User: The target is a CBM-cenC domain-containing protein from Fusarium oxysporum.

Target sequence: MSVSIKSDLAHTGFHSAYWSITNTAQNGYIEQTVTLEQRQLYSLTYWWYIDEDQQPQNFQDCYIGVEQRSVDDSGAYFPDFLQLETPLPLKTWTKQDITFNSETISPAVMKFSIRCLTNAGSGLRIVIDDIHLSKKA

Starting antibody Fv, each chain numbered sequentially: VH: EVQLVQSGAEVKKPGSSVKVSCKASGYIDTDDDIHWVRQAPGQGLEWIGYIKPDSGYTKYAQKFQGRVTLTSDKSTSTAYMELSSLRSEDTAVYYCARDARTYHRADVWGQGTTVTVSS VL: DIQMTQSPSSLSASVGDRVTITCRASEHEWAIPSWYQQKPGKVPKLLIYNFVHLQEGVPSRFSGSGSGTDFTLTISSLQPEDVATYYCQHYYVIINTFGQGTRLEIK

A model of the two together, with the target as the first chain:
């Protein structure tokens, strides 16, 4: 699995989810089952960090995907689908803040994953931390 | 209130190139992508590629790789599609469409540009 | 490459009928479907995006559903103005593909 917990690289506290991306296959994920009120607006925030000293060459085809899927797998969609753009903010925490409608998908599996295409080359190290999900008014 | 206005119809000979323009007016989010799609007479929609105007980043469908070039001019809010080595099967209506960033959808379409390739 | 296969290729139904059009992606994961309507002589119009989201201004009789590789557009009660060709579109990371279309007519 290309996802691990790091104790020495976190936005807050001491632990974060760490991806080492090496190929086009999905390189692991983190997920949590949540109960959402249906047809309500939610705020999702998370921070991401590129653990590289130099710009990686073939990373333009990388994405952070946030999926909301029903636990019975009858429906799904993506609250966030972020393309990582050059020049990457190296060694810098970047906040992602989105609003989404929960629709009728609850209880839901909220899944974070990172995917790069074949031209991503050797490893790209990405950290995600401080995932926060809350209902908006 | 966002509109995409395309250049006029073109008649081309086989082996030549065509360049179609797509000018955006109204509010444009700088993160929006511009997609190009074509439709041959009596046929379905065929995706050609997209460009990110801010960075110039492009992706092309495999079928068009090597023959298509997408460019943009941020100062005029205009995207361009150039297709080279034209053949009769390239006869089609060519559309540009705005892809709203978050949900990967083409919510605003240009009026289309008819390109006819005939000898 | 991702292939999108729509079924049926054409369909004839009566006003008031429930109509279902399906779309299958050749590959799993991060297939993010949207649905478009194209009336003769008109540009395509977005109906549904990101599986289930109804585009602003689209009648509520249209709905989308699905997961994995199977996606469905449903018209709960067919109206005369729904005569059109319907296309699914799918986004797989960096490659977009349209289905071949489904022509819908009134009996």
């Amino acid at each position: 699995m290309s996802v691990s917990i790091k104790s020495d690289l976190a936005h807050t506290g001491f632990h974060s989810a760490y991806w080492s991306i090496t190929n086009t296959a999905q390189n692991g994920y983190i997920e949590q089952t949540v109960t959402l009120e249906q047809r309500q607006l939610y705020s999702l925030t998370y921070w991401w960090y590129i653990d590289e000293d130099q710009q990686p060459q073939n990373f333009q085809d990388c994405y952070i995907g946030v999926e909301q899927r029903s636990v019975d797998d009858s429906g799904a969609y993506f609250p966030d689908f972020l393309q990582l753009e050059t020049p990457l903010p190296l060694k810098t925490w970047t906040k992602q803040d989105i609003t989404f409608n929960s629709e009728t998908i609850s209880p839901a599996v909220m899944k974070f994953s990172i995917r790069c295409l074949t031209n991503a080359g050797s490893g790209l190290r990405i950290v995600i931390d401080d995932i926060h999900l809350s209902k908006k008014a | 209130e966002v509109q995409l206005v395309q250049s006029g119809a073109e008649v081309k000979k086989p082996g030549s190139s065509v360049k179609v323009s797509c000018k955006a007016s109204g509010y444009i989010d700088t993160d929006d992508d511009i997609h190009w799609v074509r439709q041959a007479p009596g046929q379905g929609l065929e995706w050609i590629g997209y460009i990110k105007p801010d960075s110039g980043y492009t992706k092309y469908a495999q079928k068009f790789q090597g023959r298509v070039t997408l460019t943009s001019d941020k100062s005029t809010s205009t995207a361009y599609m150039e297709l080279s080595s034209l053949r009769s099967e390239d006869t089609a209506v060519y559309y540009c469409a705005r892809d709203a960033r978050t949900y990967h959808r083409a919510d605003v379409w240009g009026q289309g540009t008819t390109v006819t390739v005939s000898s | 490459d991702i292939q999108m296969t729509q079924s049926p290729s054409s369909l004839s139904a009566s006003v008031g009928d429930r109509v279902t059009i399906t779309c299958r992606a050749s590959e799993h994961e991060w297939a993010i479907p949207s649905w478009y309507q194209q009336k003769p002589g008109k540009v395509p119009k977005l109906l549904i995006y990101n599986f289930v989201h109804l585009q602003e201004g689209v009648p509520s009789r249209f709905s989308g559903s699905g997961s994995g590789t199977d996606f469905t557009l449903t018209i709960s009660s067919l109206q005369p103005e729904d005569v059109a060709t319907y296309y699914c579109q799918h986004y797989y990371v960096i490659i977009n593909t349209f289905g071949q279309g489904t022509r819908l007519e009134i009996k």

Advisor: All structures and outcomes here are computed predictions, with no lab measurement behind them.

User: Does mutating heavy tyrosine 50 to serine, light asparagine 50 to valine and light phenylalanine 51 to serine improve or spoil binding?

Advisor: It is predicted to spoil it badly, leaving no reliable pose. Light Asn50 and Phe51 in CDR-L2 hold the target's Tyr77–Phe78 loop, so losing a hydrogen bond and a ring there may be responsible.

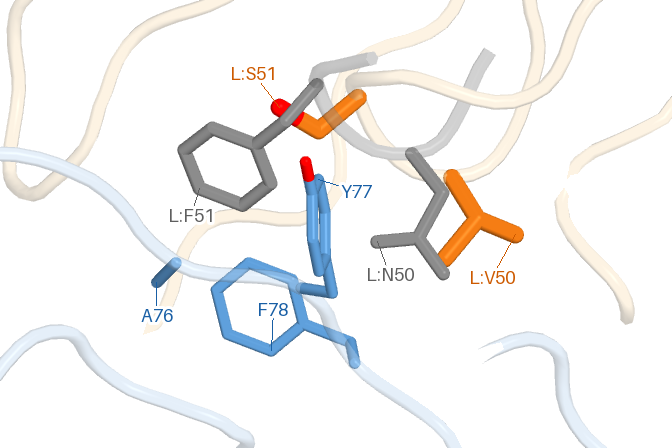
Light Val50 and Ser51 by target Ala76, Tyr77 and Phe78, with old side chains gray, new ones orange and the target blue. Here and below, any dashes link polar atoms that lie close in one sampled model; the description keeps to bonds found in a majority of the models.

User: Mutating heavy tyrosine 103 to phenylalanine, plus light asparagine 50 to aspartate, tyrosine 91 to arginine and isoleucine 94 to valine, would impair recognition. True?

Advisor: True, predicted recognition collapses, without a dependable pose. The new charges may suit the target's aromatic Tyr77 and Phe81 poorly.

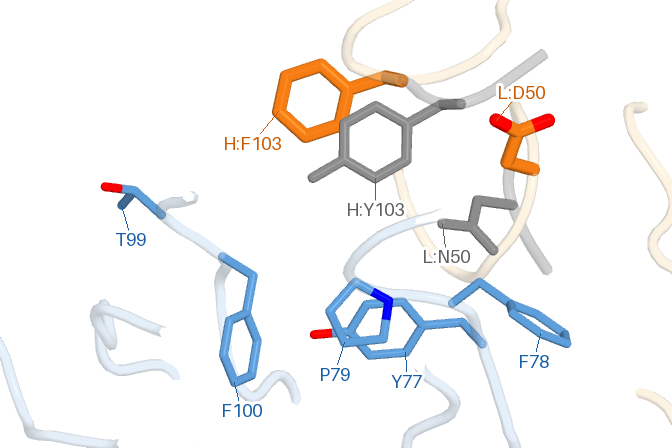
Light Asp50 and heavy Phe103, overlaid on the earlier pose, near target Tyr77, Phe78 and Pro79.

User: Is the binder improved by light valine 52 to leucine?

Advisor: It appears so in the prediction, making this the best design so far. Both side chains lie against target Tyr77 and Glu103; the longer leucine may fit more snugly.

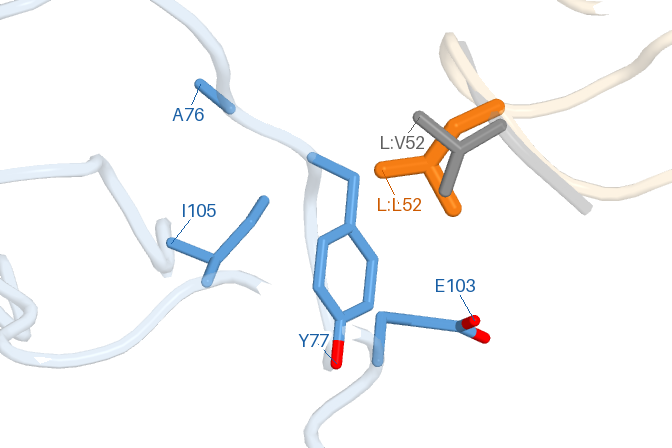
Light valine 52 to leucine beside target Tyr77, Glu103 and Ile105.

User: What does binding make of heavy histidine 104 to tyrosine with light tryptophan 30 to phenylalanine, tyrosine 91 to phenylalanine and isoleucine 94 to glycine?

Advisor: It is predicted to improve, and all are kept. Light Phe30 retains much of tryptophan's footprint, including target Phe78 and Phe81, while light Phe91 adds packing on target Tyr63. Heavy 104 loses its backbone hydrogen bond and light 94 leaves target Leu117. Better-fitting rings may outweigh those losses.

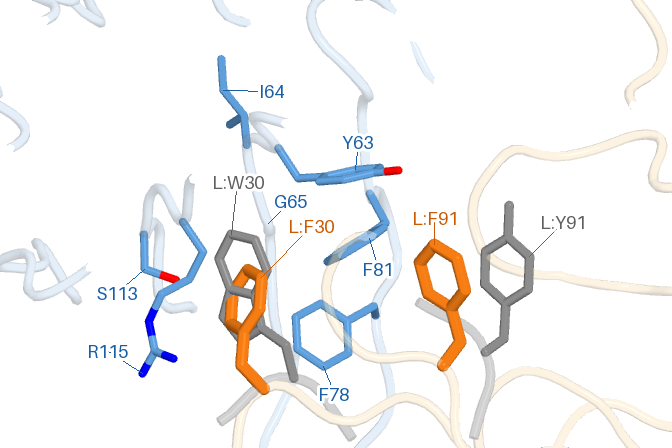
Light Phe30 and Phe91 among target Tyr63, Phe78, Phe81 and Arg115.

User: Light histidine 53 to isoleucine would impair recognition. True?

Advisor: Not true; predicted recognition stays steady, and histidine remains. Isoleucine still rests on target Tyr77, so the lost hydrogen bond to target Glu103 seems dispensable.

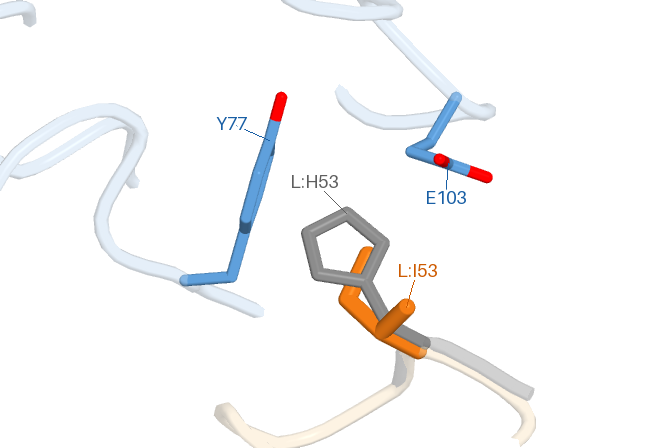
Light histidine 53 to isoleucine near target Tyr77 and Glu103.

User: Do heavy isoleucine 28 to threonine, heavy arginine 105 to alanine and light valine 93 to leucine improve the binder?

Advisor: The prediction says so, and all carry forward. Light Leu93 keeps most of valine's site, from target Tyr63 to Leu117. Neither mutated heavy position contacts the target steadily, but neighboring heavy Tyr104 now packs against target Tyr63 and Phe81 and hydrogen-bonds to the latter's backbone. The benefit could be partly indirect.

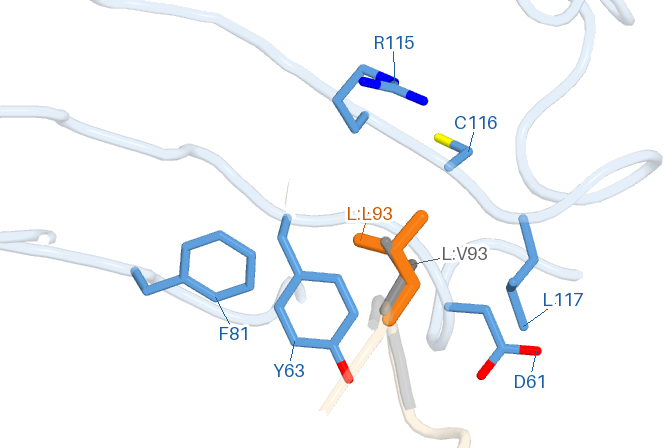
Light valine 93 to leucine beside target Tyr63, Arg115, Cys116 and Leu117.

User: How does binding respond to heavy tyrosine 50 to histidine with light phenylalanine 51 to leucine, leucine 52 to isoleucine and isoleucine 95 to valine?

Advisor: It is predicted to fall far below the best design so far. Heavy 50 loses its hydrogen bond to target Gln83, and light 51, 52 and 95 lose target Phe78, Ile105 and Leu117 respectively. Shorter reach probably adds up.

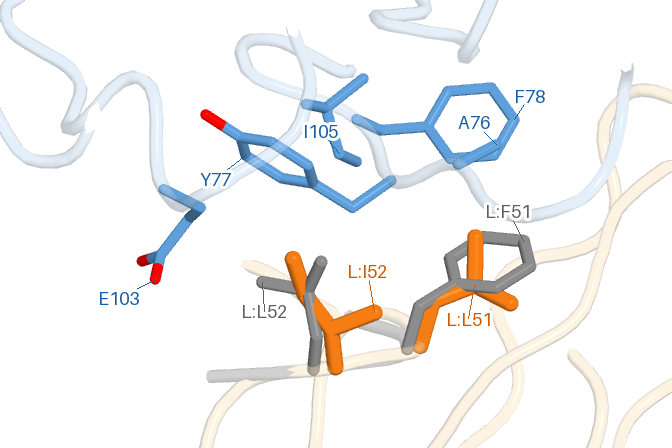
Light Leu51 and Ile52 near target Tyr77, Phe78 and Ile105.

User: Heavy arginine 101 to glycine with light alanine 31 to lysine, phenylalanine 51 to leucine and leucine 52 to proline would impair recognition. True?

Advisor: True, and severely, with no trustworthy pose predicted. Glycine cannot keep arginine's salt bridge to target Glu85, and proline may distort CDR-L2.

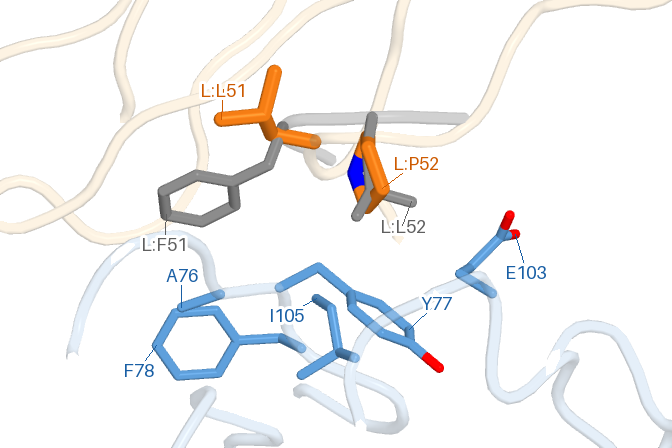
Light Leu51 and Pro52, overlaid on the earlier pose, by target Tyr77 and Phe78.

User: Is the binder improved by heavy aspartate 33 to asparagine, lysine 52 to threonine and tyrosine 104 to phenylalanine, plus light phenylalanine 91 to tryptophan?

Advisor: It appears not; predicted binding barely changes, so none is kept. Light Trp91 still covers target Tyr63 and Phe81. The salt bridges to target Glu85 vanish and heavy 104 disengages, but heavy Thr102 takes over the target Phe81 backbone bond, perhaps compensating.

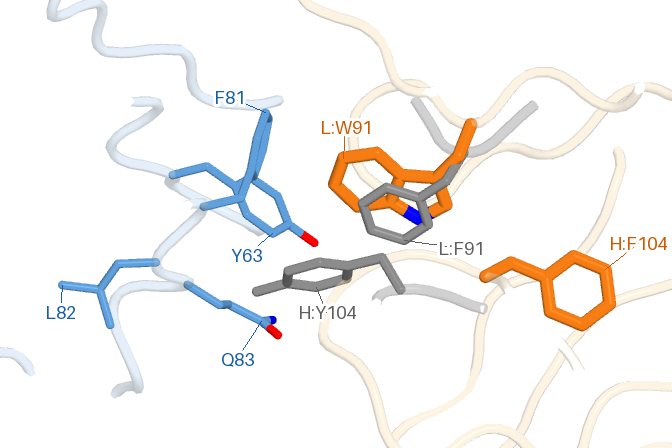
Light Trp91 and heavy Phe104 near target Tyr63 and Phe81.

User: Do light phenylalanine 51 to asparagine, leucine 52 to phenylalanine, leucine 93 to lysine and isoleucine 95 to valine improve or spoil binding?

Advisor: They are expected to spoil it greatly, and the pose becomes uncertain. Light 51 loses its ring, and lysine would put positive charge near target Arg115; either could hurt.

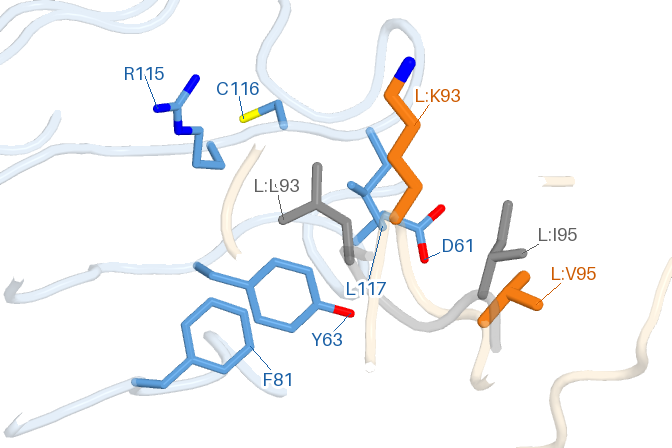
Light Lys93 and Val95 with target Tyr63, Arg115 and Leu117.

User: Heavy tyrosine 57 to arginine would impair recognition. True?

Advisor: Not true; modelled recognition holds level, and tyrosine stays. Arginine only grazes target Gln60 and drops the hydrogen bond to target Asp61, suggesting these CDR-H2 contacts contribute little.

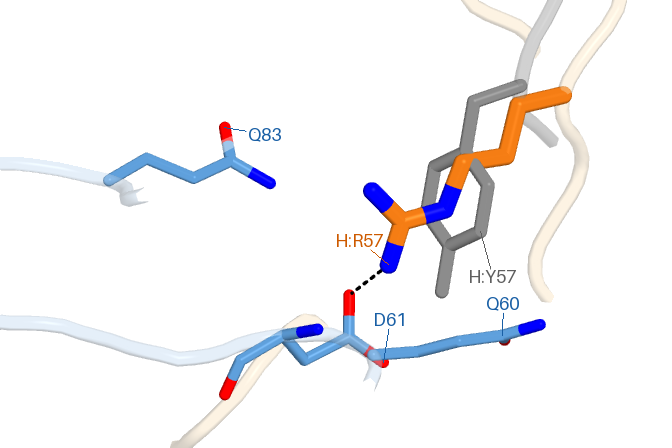
Heavy tyrosine 57 to arginine near target Gln60 and Asp61.

User: Is a mutant with heavy tyrosine 57 to isoleucine, light tyrosine 92 to threonine and light leucine 93 to tryptophan any better?

Advisor: It appears not; predicted binding worsens sharply. Heavy 57 disengages, light 92 and 95 leave target Leu117, and light 93 leaves target Cys116. The previous mutant tolerates similar losses, so contacts alone don't explain this; tryptophan may be too bulky.

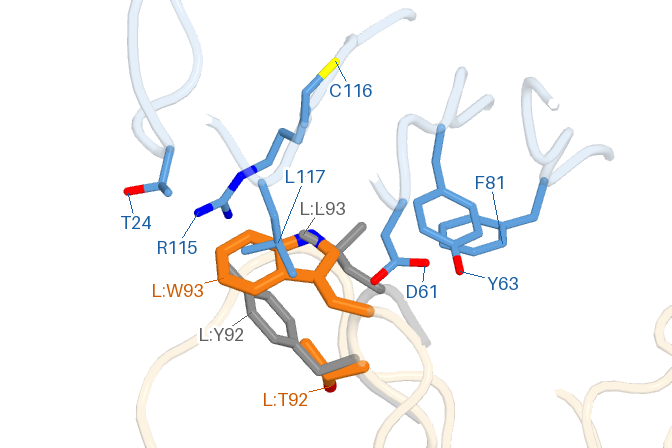
Light Thr92 and Trp93 near target Tyr63, Arg115 and Leu117.

User: What happens to binding with heavy serine 55 to proline plus light asparagine 50 to aspartate, leucine 52 to isoleucine and phenylalanine 91 to valine?

Advisor: It is predicted to drop steeply, with no convincing pose. Aspartate lacks the amide donor that likely bonds to target Phe78's backbone, and valine removes a ring from target Tyr63 and Phe81.

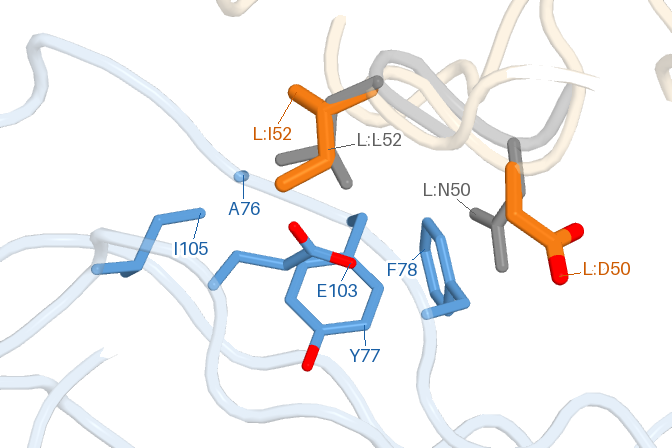
Light Asp50 and Ile52, overlaid on the earlier pose, by target Tyr77, Phe78 and Ile105.

User: Heavy tyrosine 50 to valine, heavy lysine 52 to arginine and light phenylalanine 91 to valine would impair recognition. True?

Advisor: True, predicted recognition declines. Heavy Arg52 preserves lysine's bonds to target Gln83 and Glu85, but neither valine makes steady contact, which points toward the missing rings.

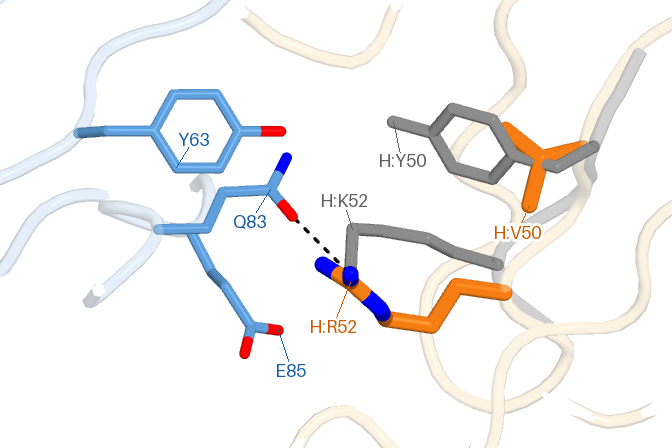
Heavy Val50 and Arg52 near target Tyr63, Gln83 and Glu85.

User: Which design is best overall, and what does this target want?

Advisor: The best, predicted to bind far better than the start, combines light Phe30, Leu52, Phe91, Leu93 and Gly94 with heavy Thr28, Tyr104 and Ala105.

Final sequence: VH: EVQLVQSGAEVKKPGSSVKVSCKASGYTDTDDDIHWVRQAPGQGLEWIGYIKPDSGYTKYAQKFQGRVTLTSDKSTSTAYMELSSLRSEDTAVYYCARDARTYYAADVWGQGTTVTVSS VL: DIQMTQSPSSLSASVGDRVTITCRASEHEFAIPSWYQQKPGKVPKLLIYNFLHLQEGVPSRFSGSGSGTDFTLTISSLQPEDVATYYCQHFYLGINTFGQGTRLEIK

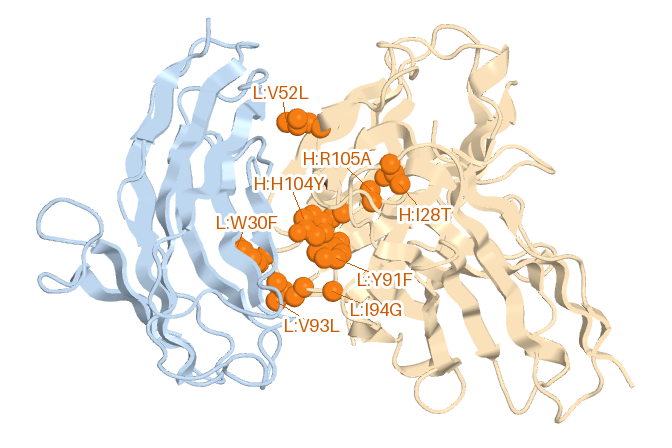
The final complex, with the target pale blue, the binder pale orange and changed side chains as orange spheres.

The predictions favor aromatic rings at light 30 and 91 against the target's Tyr63, Phe78 and Phe81 patch, and leucine at light 93 near target Leu117. Along the target's Tyr77 loop, they favor light Asn50's amide, Phe51's ring and Leu52's hydrophobic reach, the last being the only gain traced to a single mutation. Heavy Tyr50's hydrogen bond to target Gln83 also seems worth keeping, whereas light 53 and heavy 57 each tolerate a replacement.

They disfavor replacing light Asn50 or Phe51, shrinking or charging light 91, and putting lysine or tryptophan at light 93, though each of these warnings rests on combined mutations.